# A nanobody against a DUF3291 domain-containing protein

Target, a DUF3291 domain-containing protein: MNKFHLAQVNIAKMLGSFNDPVMKPFFDNVERMNAIADSSPGFVWRLKDEDKEEATHLFKEDNLIINLSVWESPKDLFNYTYHSGHIEVFKRKKEWFSKLKMLHMAFWYIPEHTKPSIKEAHNRLMYINAYGETPYAFNFKNIFSAEDALDYKPITQ

Starting nanobody (numbered sequentially, not by an antibody scheme): QVQLQESGGGLVQAGGSLRLSCVASGRTVSDNLMVWFRQAPGKERKFVAAIFGKNIFYAESVKGRFTISRDNAKNTVHLQMNSLKPEDTAVYYCHSSDELFEDQYWGKGTQVTVSS

Predicted complex (target, then binder):
């Protein structure tokens, strides 16, 4: 049986550009948050050098941050998400990011030793917004297994 | 307008049990992520347990000893704490958010003290 990992994307729209002073406290914490993720149990990979032109084109948004990562399981991702260092930044989210009127977080399974692309992440986000949580694209509200994903036939329209 | 009120804390001997409750108003516990955190003096808040829909998560340090549950009729989340140890001593906070972490709320906490 092939093993699978969990890919995760979330997007966030900054209240100002990268150089805006309003964003400084967020960026002061990014290196620390990435270090916490990198050392967390079940961490596999994260996107480090996103193509901002591709991201802007796909999502049709300026000032967008894309977080794309791979974890061994949904539990491992949950534990990182609620790590104390990460939760302190979450408490201040509204200082830096506008509230998006869409589902801006999605999870899906990928074969181990593979990496998701920004294009794939965009497809999964569009899918969860169109159809809600399915084994093709879900979040913590409704967690599926890798077996559920193997049995699922995505809607292609 | 959303309010979370914790209760059930107190002083208990090691090996004992306590049951914490978090009563929510302004949102339903069945539709939202409900989380227990704890904070020891001079430490950061640490995750304890969470319930969201059918999904339940525990910190490794409490797995097998603590049980999170939900009473939808009373709009309440409980934390049953068994086999308590002195290191469980902390203020326990109820926390709620949606699945996107956009709307986050915290209770004022309830003190749990476990004596040796």

Every structure and binding outcome here comes from computation rather than experiment.

## The three binding loops

The first variant is L100→Q, in the binder's CDR3. The leucine rests against the target's L103 and H104, and its backbone hydrogen-bonds to target K93. In this variant, the predicted interaction with the target is strengthened.

The glutamine keeps both neighbours and trades the K93 bond for hydrogen bonds involving target H104 and M105, including their backbone. Exposed backbone needs polar partners, which an amide can supply and leucine cannot, and this probably explains the gain. The variant becomes the current lead.

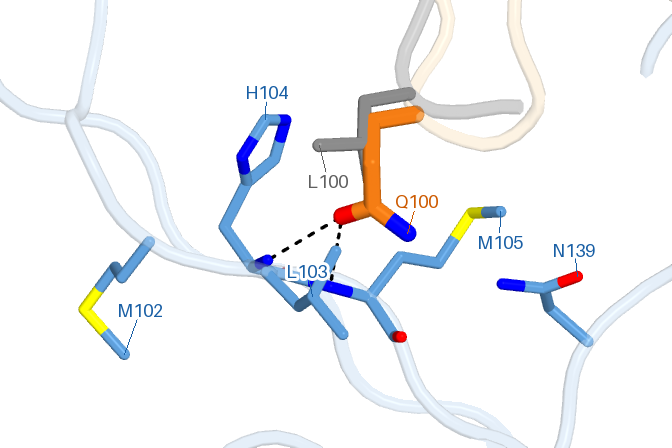
L100→Q beside target L103, H104 and M105, with the old side chain gray, the new one orange and target residues blue. These views use one predicted model apiece and draw its polar contacts as dashes; the text goes by what most predictions agree on, which may be fewer bonds.

In CDR2, F52→Q replaces a ring that lies against target F140 and K141. With this replacement, predicted binding comes out far weaker than for the current lead.

The glutamine only grazes those residues. Nearby, binder N55 loses its hydrogen bond to the target's F140 backbone, and binder F57 leaves target I143. The ring seems both to cover a nonpolar patch and to position the rest of its loop.

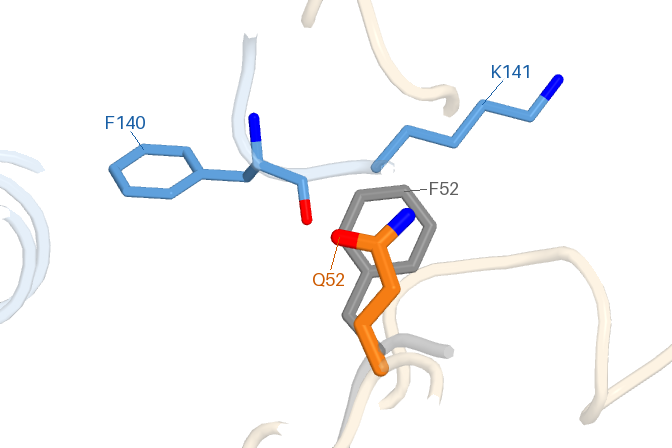
F52→Q beside target F140 and K141.

L33→P changes a CDR1 leucine that touches the target's helical aromatics, F78 and Y82. Next to the current lead, this variant is predicted to bind worse.

Proline loses F78 and scarcely reaches Y82, while binder H95 and F101 lose contact with target Y82 and F140, respectively. New contacts elsewhere in CDR3 do not compensate. Proline is probably too short here, and it may also constrain the backbone.

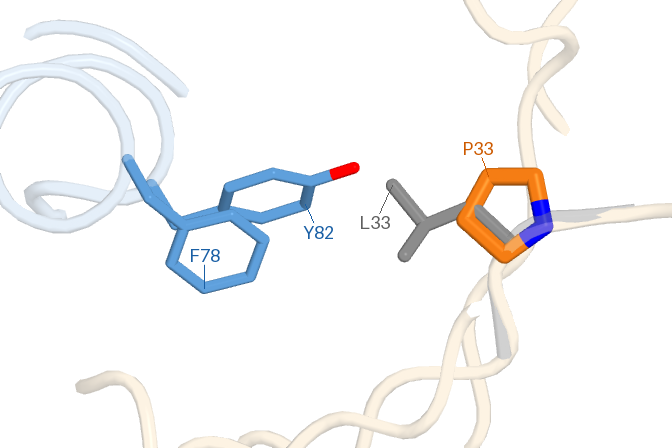
L33→P beside target F78 and Y82.

D103→Y replaces a CDR3 aspartate that forms a salt bridge with target K99. The model says this weakens the interface.

Tyrosine lies along K99 and hydrogen-bonds to it, but carries no charge. The likely lesson is that a neutral contact with this lysine is worth less than a charge pair, even when the new side chain is larger.

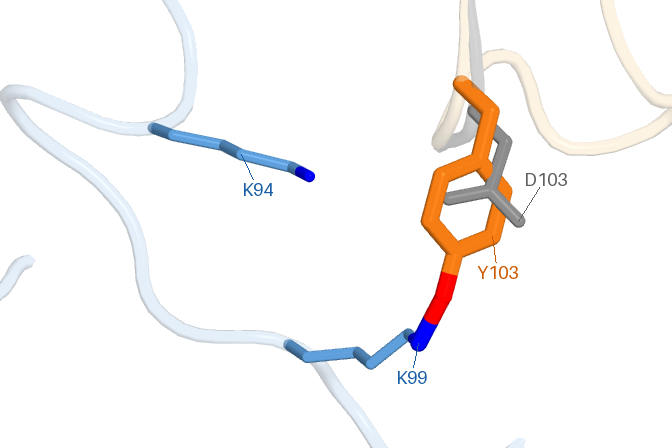
D103→Y beside target K94 and K99.

## Around the target's F78, Y82 and I143

F57→L alters a CDR2 phenylalanine that spans target F78 and I143. If you make this replacement, predicted binding goes down sharply.

Leucine keeps F78 and picks up target K75 and N79, but lets go of I143. Being hydrophobic is apparently not enough: the ring probably matters because it bridges nonpolar residues on a helix and a loop.

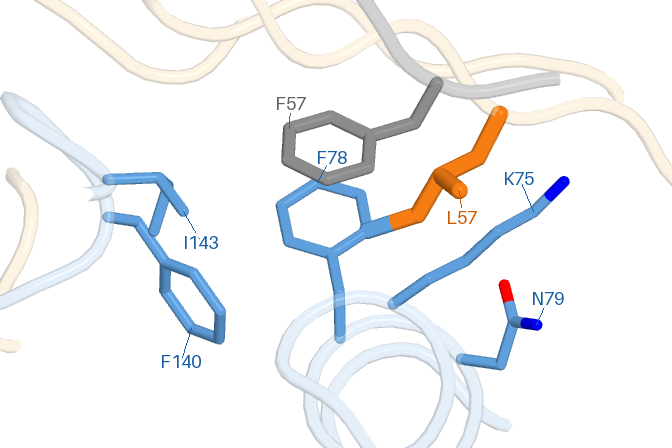
F57→L among target K75, F78, N79 and I143.

V35→W puts tryptophan in place of a CDR1 valine that touches target Y82. In predicted binding, the advantage goes to the current lead by a wide margin.

Tryptophan reaches target F78 as well as Y82, but binder H95 loses its contact with Y82. Such a bulky ring may crowd a space that valine already fits. Touching more of the target need not mean fitting it better.

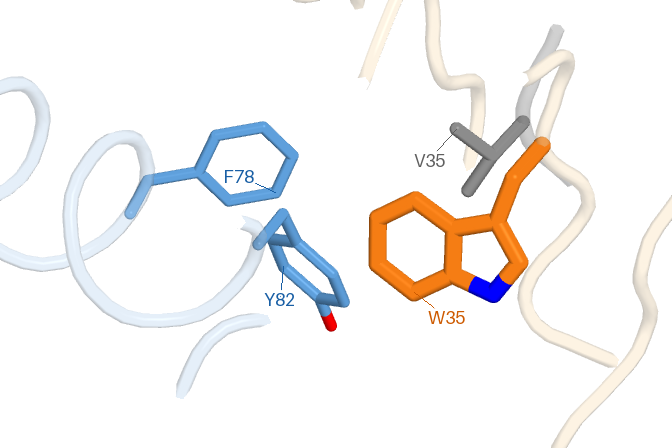
V35→W beside target F78 and Y82.

N55→D changes a CDR2 asparagine that hydrogen-bonds to the backbone of target F140 and K141 and touches I143. In this variant, the modelled interaction is preserved, and the current lead stays.

Aspartate loses the hydrogen bonds but keeps I143, and binder E99 gains contact with target K141. Those bonds may add little net benefit, as often happens where water can substitute.

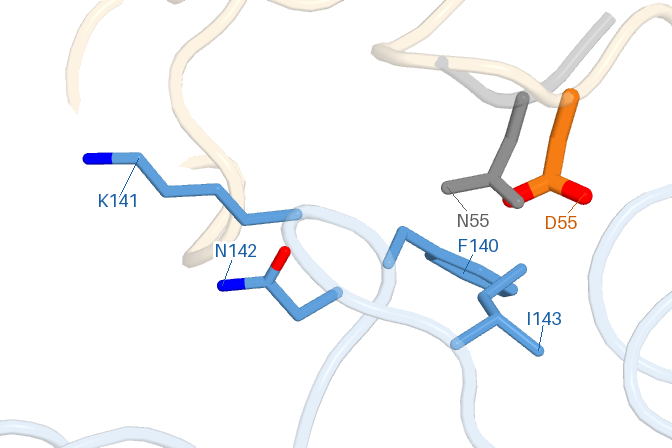
N55→D beside target F140, K141 and I143.

A50→H enlarges a CDR2 alanine that sits against target F78. With histidine, computed binding comes out weaker than for the current lead.

The new ring hydrogen-bonds to target Y82 and touches both Y82 and F140. However, binder L33 and F47 lose target F78, and binder H95 loses Y82. Alanine's small size probably lets its neighbours close in on these rings.

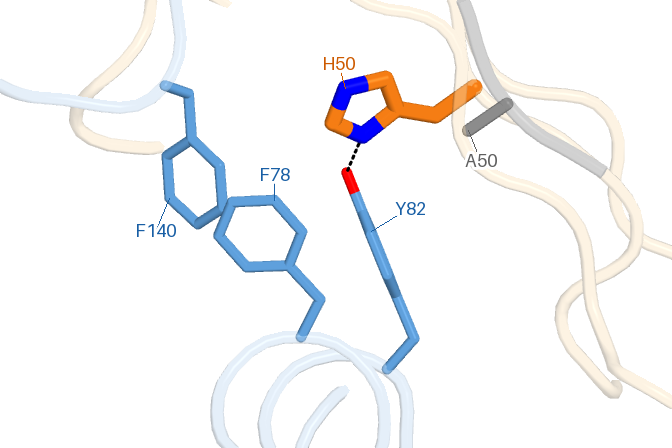
A50→H among target F78, Y82 and F140.

F101→L changes a CDR3 ring nestled among target T81, Y82, F90, M105 and F140. Next to the current lead, the variant is predicted to bind about equally well, and it is not carried forward.

Leucine retains Y82, F90 and M105 while giving up T81 and F140. Binder H95 also slips away from target Y82, and binder E102 from target K99. The full ring appears less important than its many neighbours suggest.

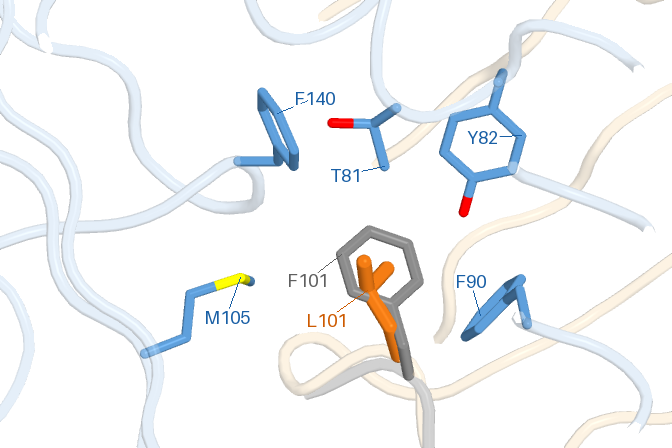
F101→L among target T81, Y82, F90, M105 and F140.

N55→F returns to the CDR2 asparagine that touches target I143 and bonds to the nearby backbone. The model says this greatly weakens the interface.

Phenylalanine contacts target F78 instead, and both it and binder F57 lose I143. Since aspartate gives up the hydrogen bonds without a clear cost, the likelier problem is bulk that disrupts the fit around I143.

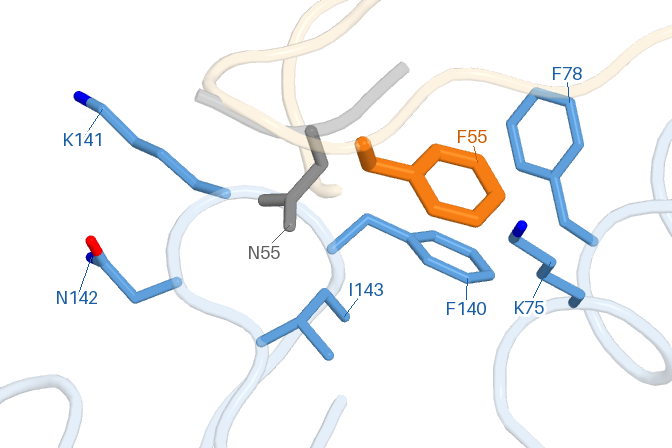
N55→F among target F78, F140, K141 and I143.

## The middle of CDR3

F101→G removes the binder side chain that contacts target T81, Y82, F90, M105 and F140. If you make this replacement, predicted binding stays about level, and the current lead is retained.

Glycine merely brushes target F90 and K93. Binder V35 and H95 lose target Y82, and binder Q100 loses its bond to the target's M105 backbone. The contacts do not explain why so much loss is tolerated.

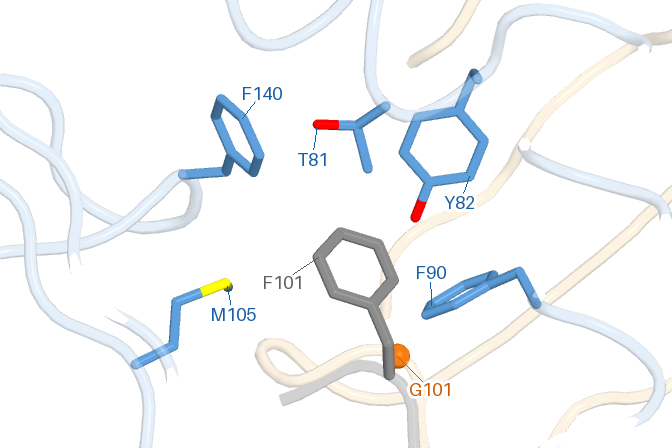
F101→G among target T81, Y82, F90, M105 and F140.

E99→T shortens a binder glutamate that leans on target N139. In the computed comparison of binding, the advantage lies with the current lead.

Threonine keeps N139, adds a hydrogen bond to it and touches target K141, while neighbouring CDR3 residues also gain contacts. These gains do not account for the result. Possibly a side chain that branches next to the backbone suits this loop poorly.

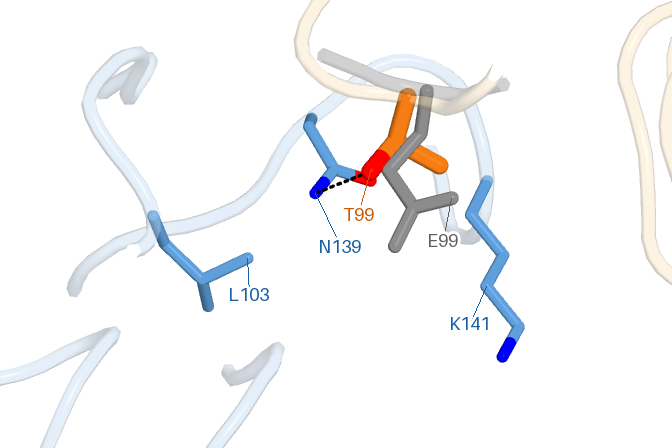
E99→T beside target L103, N139 and K141.

E102→D shortens a binder glutamate that forms a salt bridge with target K93, touches K99 and H104, and hydrogen-bonds to H104. In this variant, the predicted interaction is strengthened.

Aspartate keeps all of these contacts, and the backbone of binder F101 gains a hydrogen bond to target K93. The same charge on a shorter, less flexible arm may draw the loop closer. The variant becomes the current lead, carrying L100→Q + E102→D.

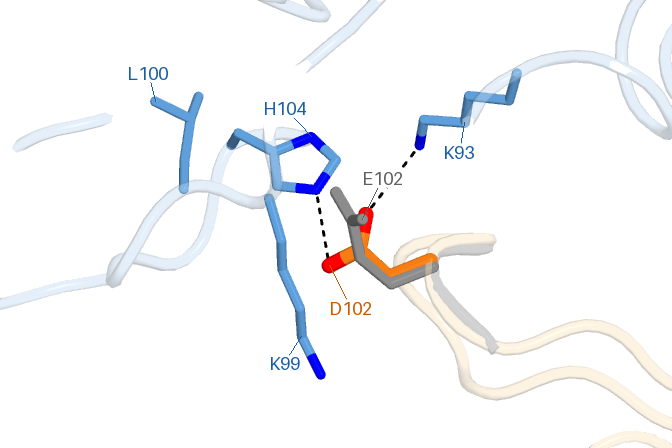
E102→D among target K93, K99 and H104.

F101→Y adds a hydroxyl to the binder ring lying among target T81, Y82, F90, M105 and F140. With tyrosine, predicted binding comes out weaker than for the current lead.

The residue loses F140 and its backbone bond to target K93, and binder H95 no longer touches or hydrogen-bonds to target Y82. Leucine and glycine are tolerated in the earlier lead, so this site may accept less bulk more readily than an added polar group.

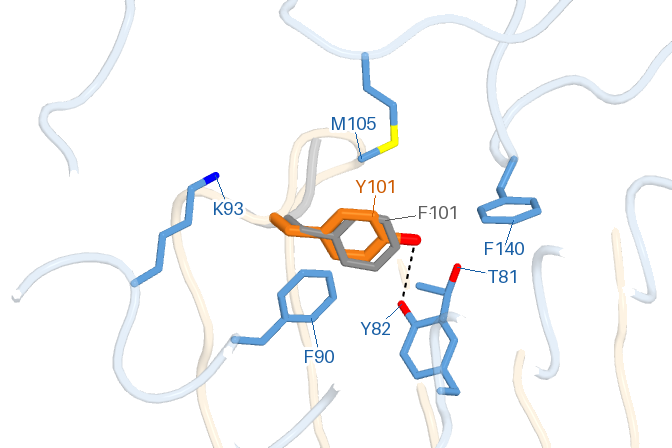
F101→Y among target Y82, F90, K93, M105 and F140.

## CDR2 and CDR3 near the target's F140 loop

F52→N puts a small amide in place of the CDR2 ring against target F140 and K141. Next to the current lead, this variant is expected to bind far worse.

Asparagine hydrogen-bonds to the F140 backbone but loses the ring's packing. Binder H95 also loses target Y82, and framework E44 sits less closely against target S84. As with glutamine, an amide seems a poor substitute for a broad nonpolar face.

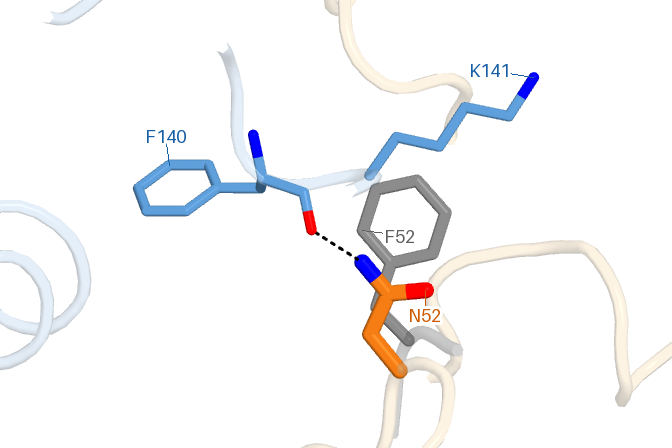
F52→N beside target F140 and K141.

F52→Y adds a hydroxyl to that same binder ring beside target F140 and K141. The model says this weakens the interface.

Tyrosine keeps both contacts, which may be why it costs less than the amides do. Binder H95 loses its hydrogen bond to target Y82, so accommodating the hydroxyl may shift the binder, though the local contacts show no clear cause.

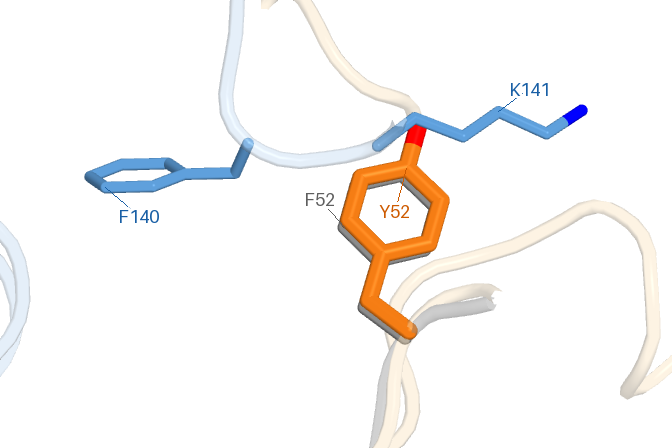
F52→Y beside target F140 and K141.

K54→R changes a CDR2 lysine that has no lasting contact with the target. If you make this replacement, predicted binding stays put, as does the current lead.

Arginine finds no stable partner either. Keeping the charge at a position outside the contact surface probably changes little for the target.

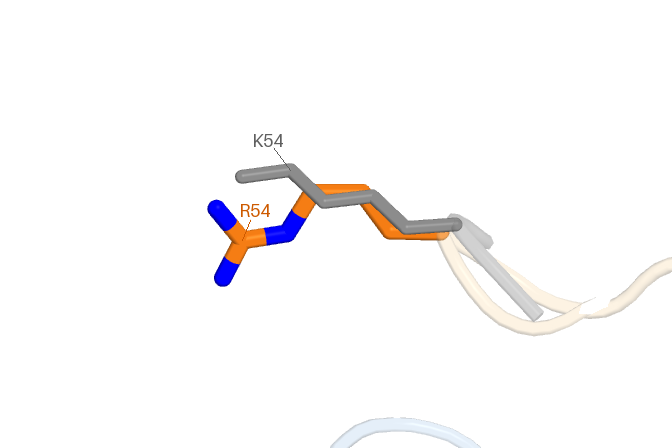
K54→R, with no target residue near enough to draw.

E99→I replaces the CDR3 glutamate that touches target N139 and lies near the like-charged target E133. In modelled binding, the current lead has a large advantage.

Isoleucine removes that repulsion and touches target N139 and F140, but binder H95 loses its packing and hydrogen bond with target Y82. Both isoleucine and threonine branch next to the backbone, so an effect on loop shape is plausible. Both also remove the charge, and these variants cannot separate the two explanations.

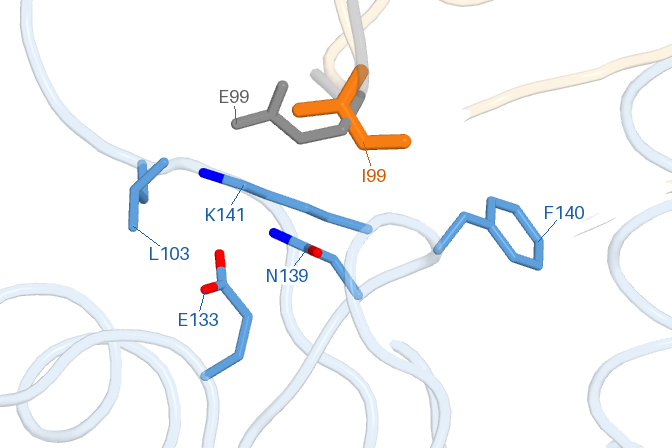
E99→I among target E133, N139 and F140.

## The whole interface

The best design carries L100→Q + E102→D. It is predicted to bind far better than the starting nanobody, and its interface is modelled with confidence.

Final sequence: QVQLQESGGGLVQAGGSLRLSCVASGRTVSDNLMVWFRQAPGKERKFVAAIFGKNIFYAESVKGRFTISRDNAKNTVHLQMNSLKPEDTAVYYCHSSDEQFDDQYWGKGTQVTVSS

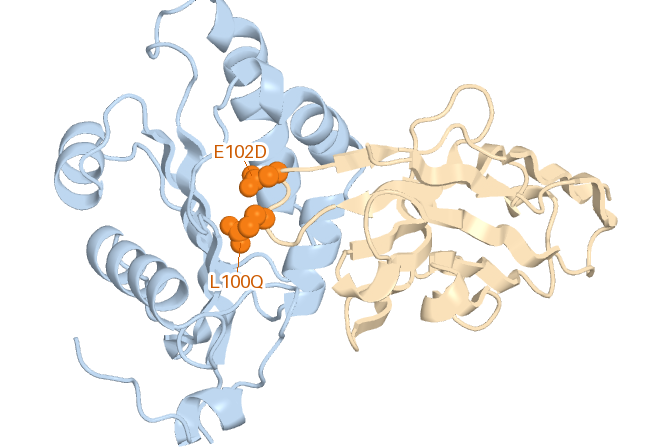
The final complex, with the target pale blue, the binder pale orange and the side chains of L100→Q + E102→D as orange spheres.

The predictions favor a closely fitted nonpolar surface against the target's F78, Y82, F140 and I143. On the binder, that means phenylalanine at 52 and 57, leucine at 33, and compact residues at 35, 50 and 55. They disfavor extra bulk at those compact sites, amides or a hydroxyl at 52, leucine at 57 and proline at 33.

In CDR3, they favor polar partners: glutamine at 100 for the target's H104 and M105 backbone, aspartate at 102 for target K93 and H104, and a negative charge at 103 for target K99. Binder position 101 tolerates smaller residues but fares worse with tyrosine, and position 99 does better with glutamate than with threonine or isoleucine, despite the acidic target residue nearby.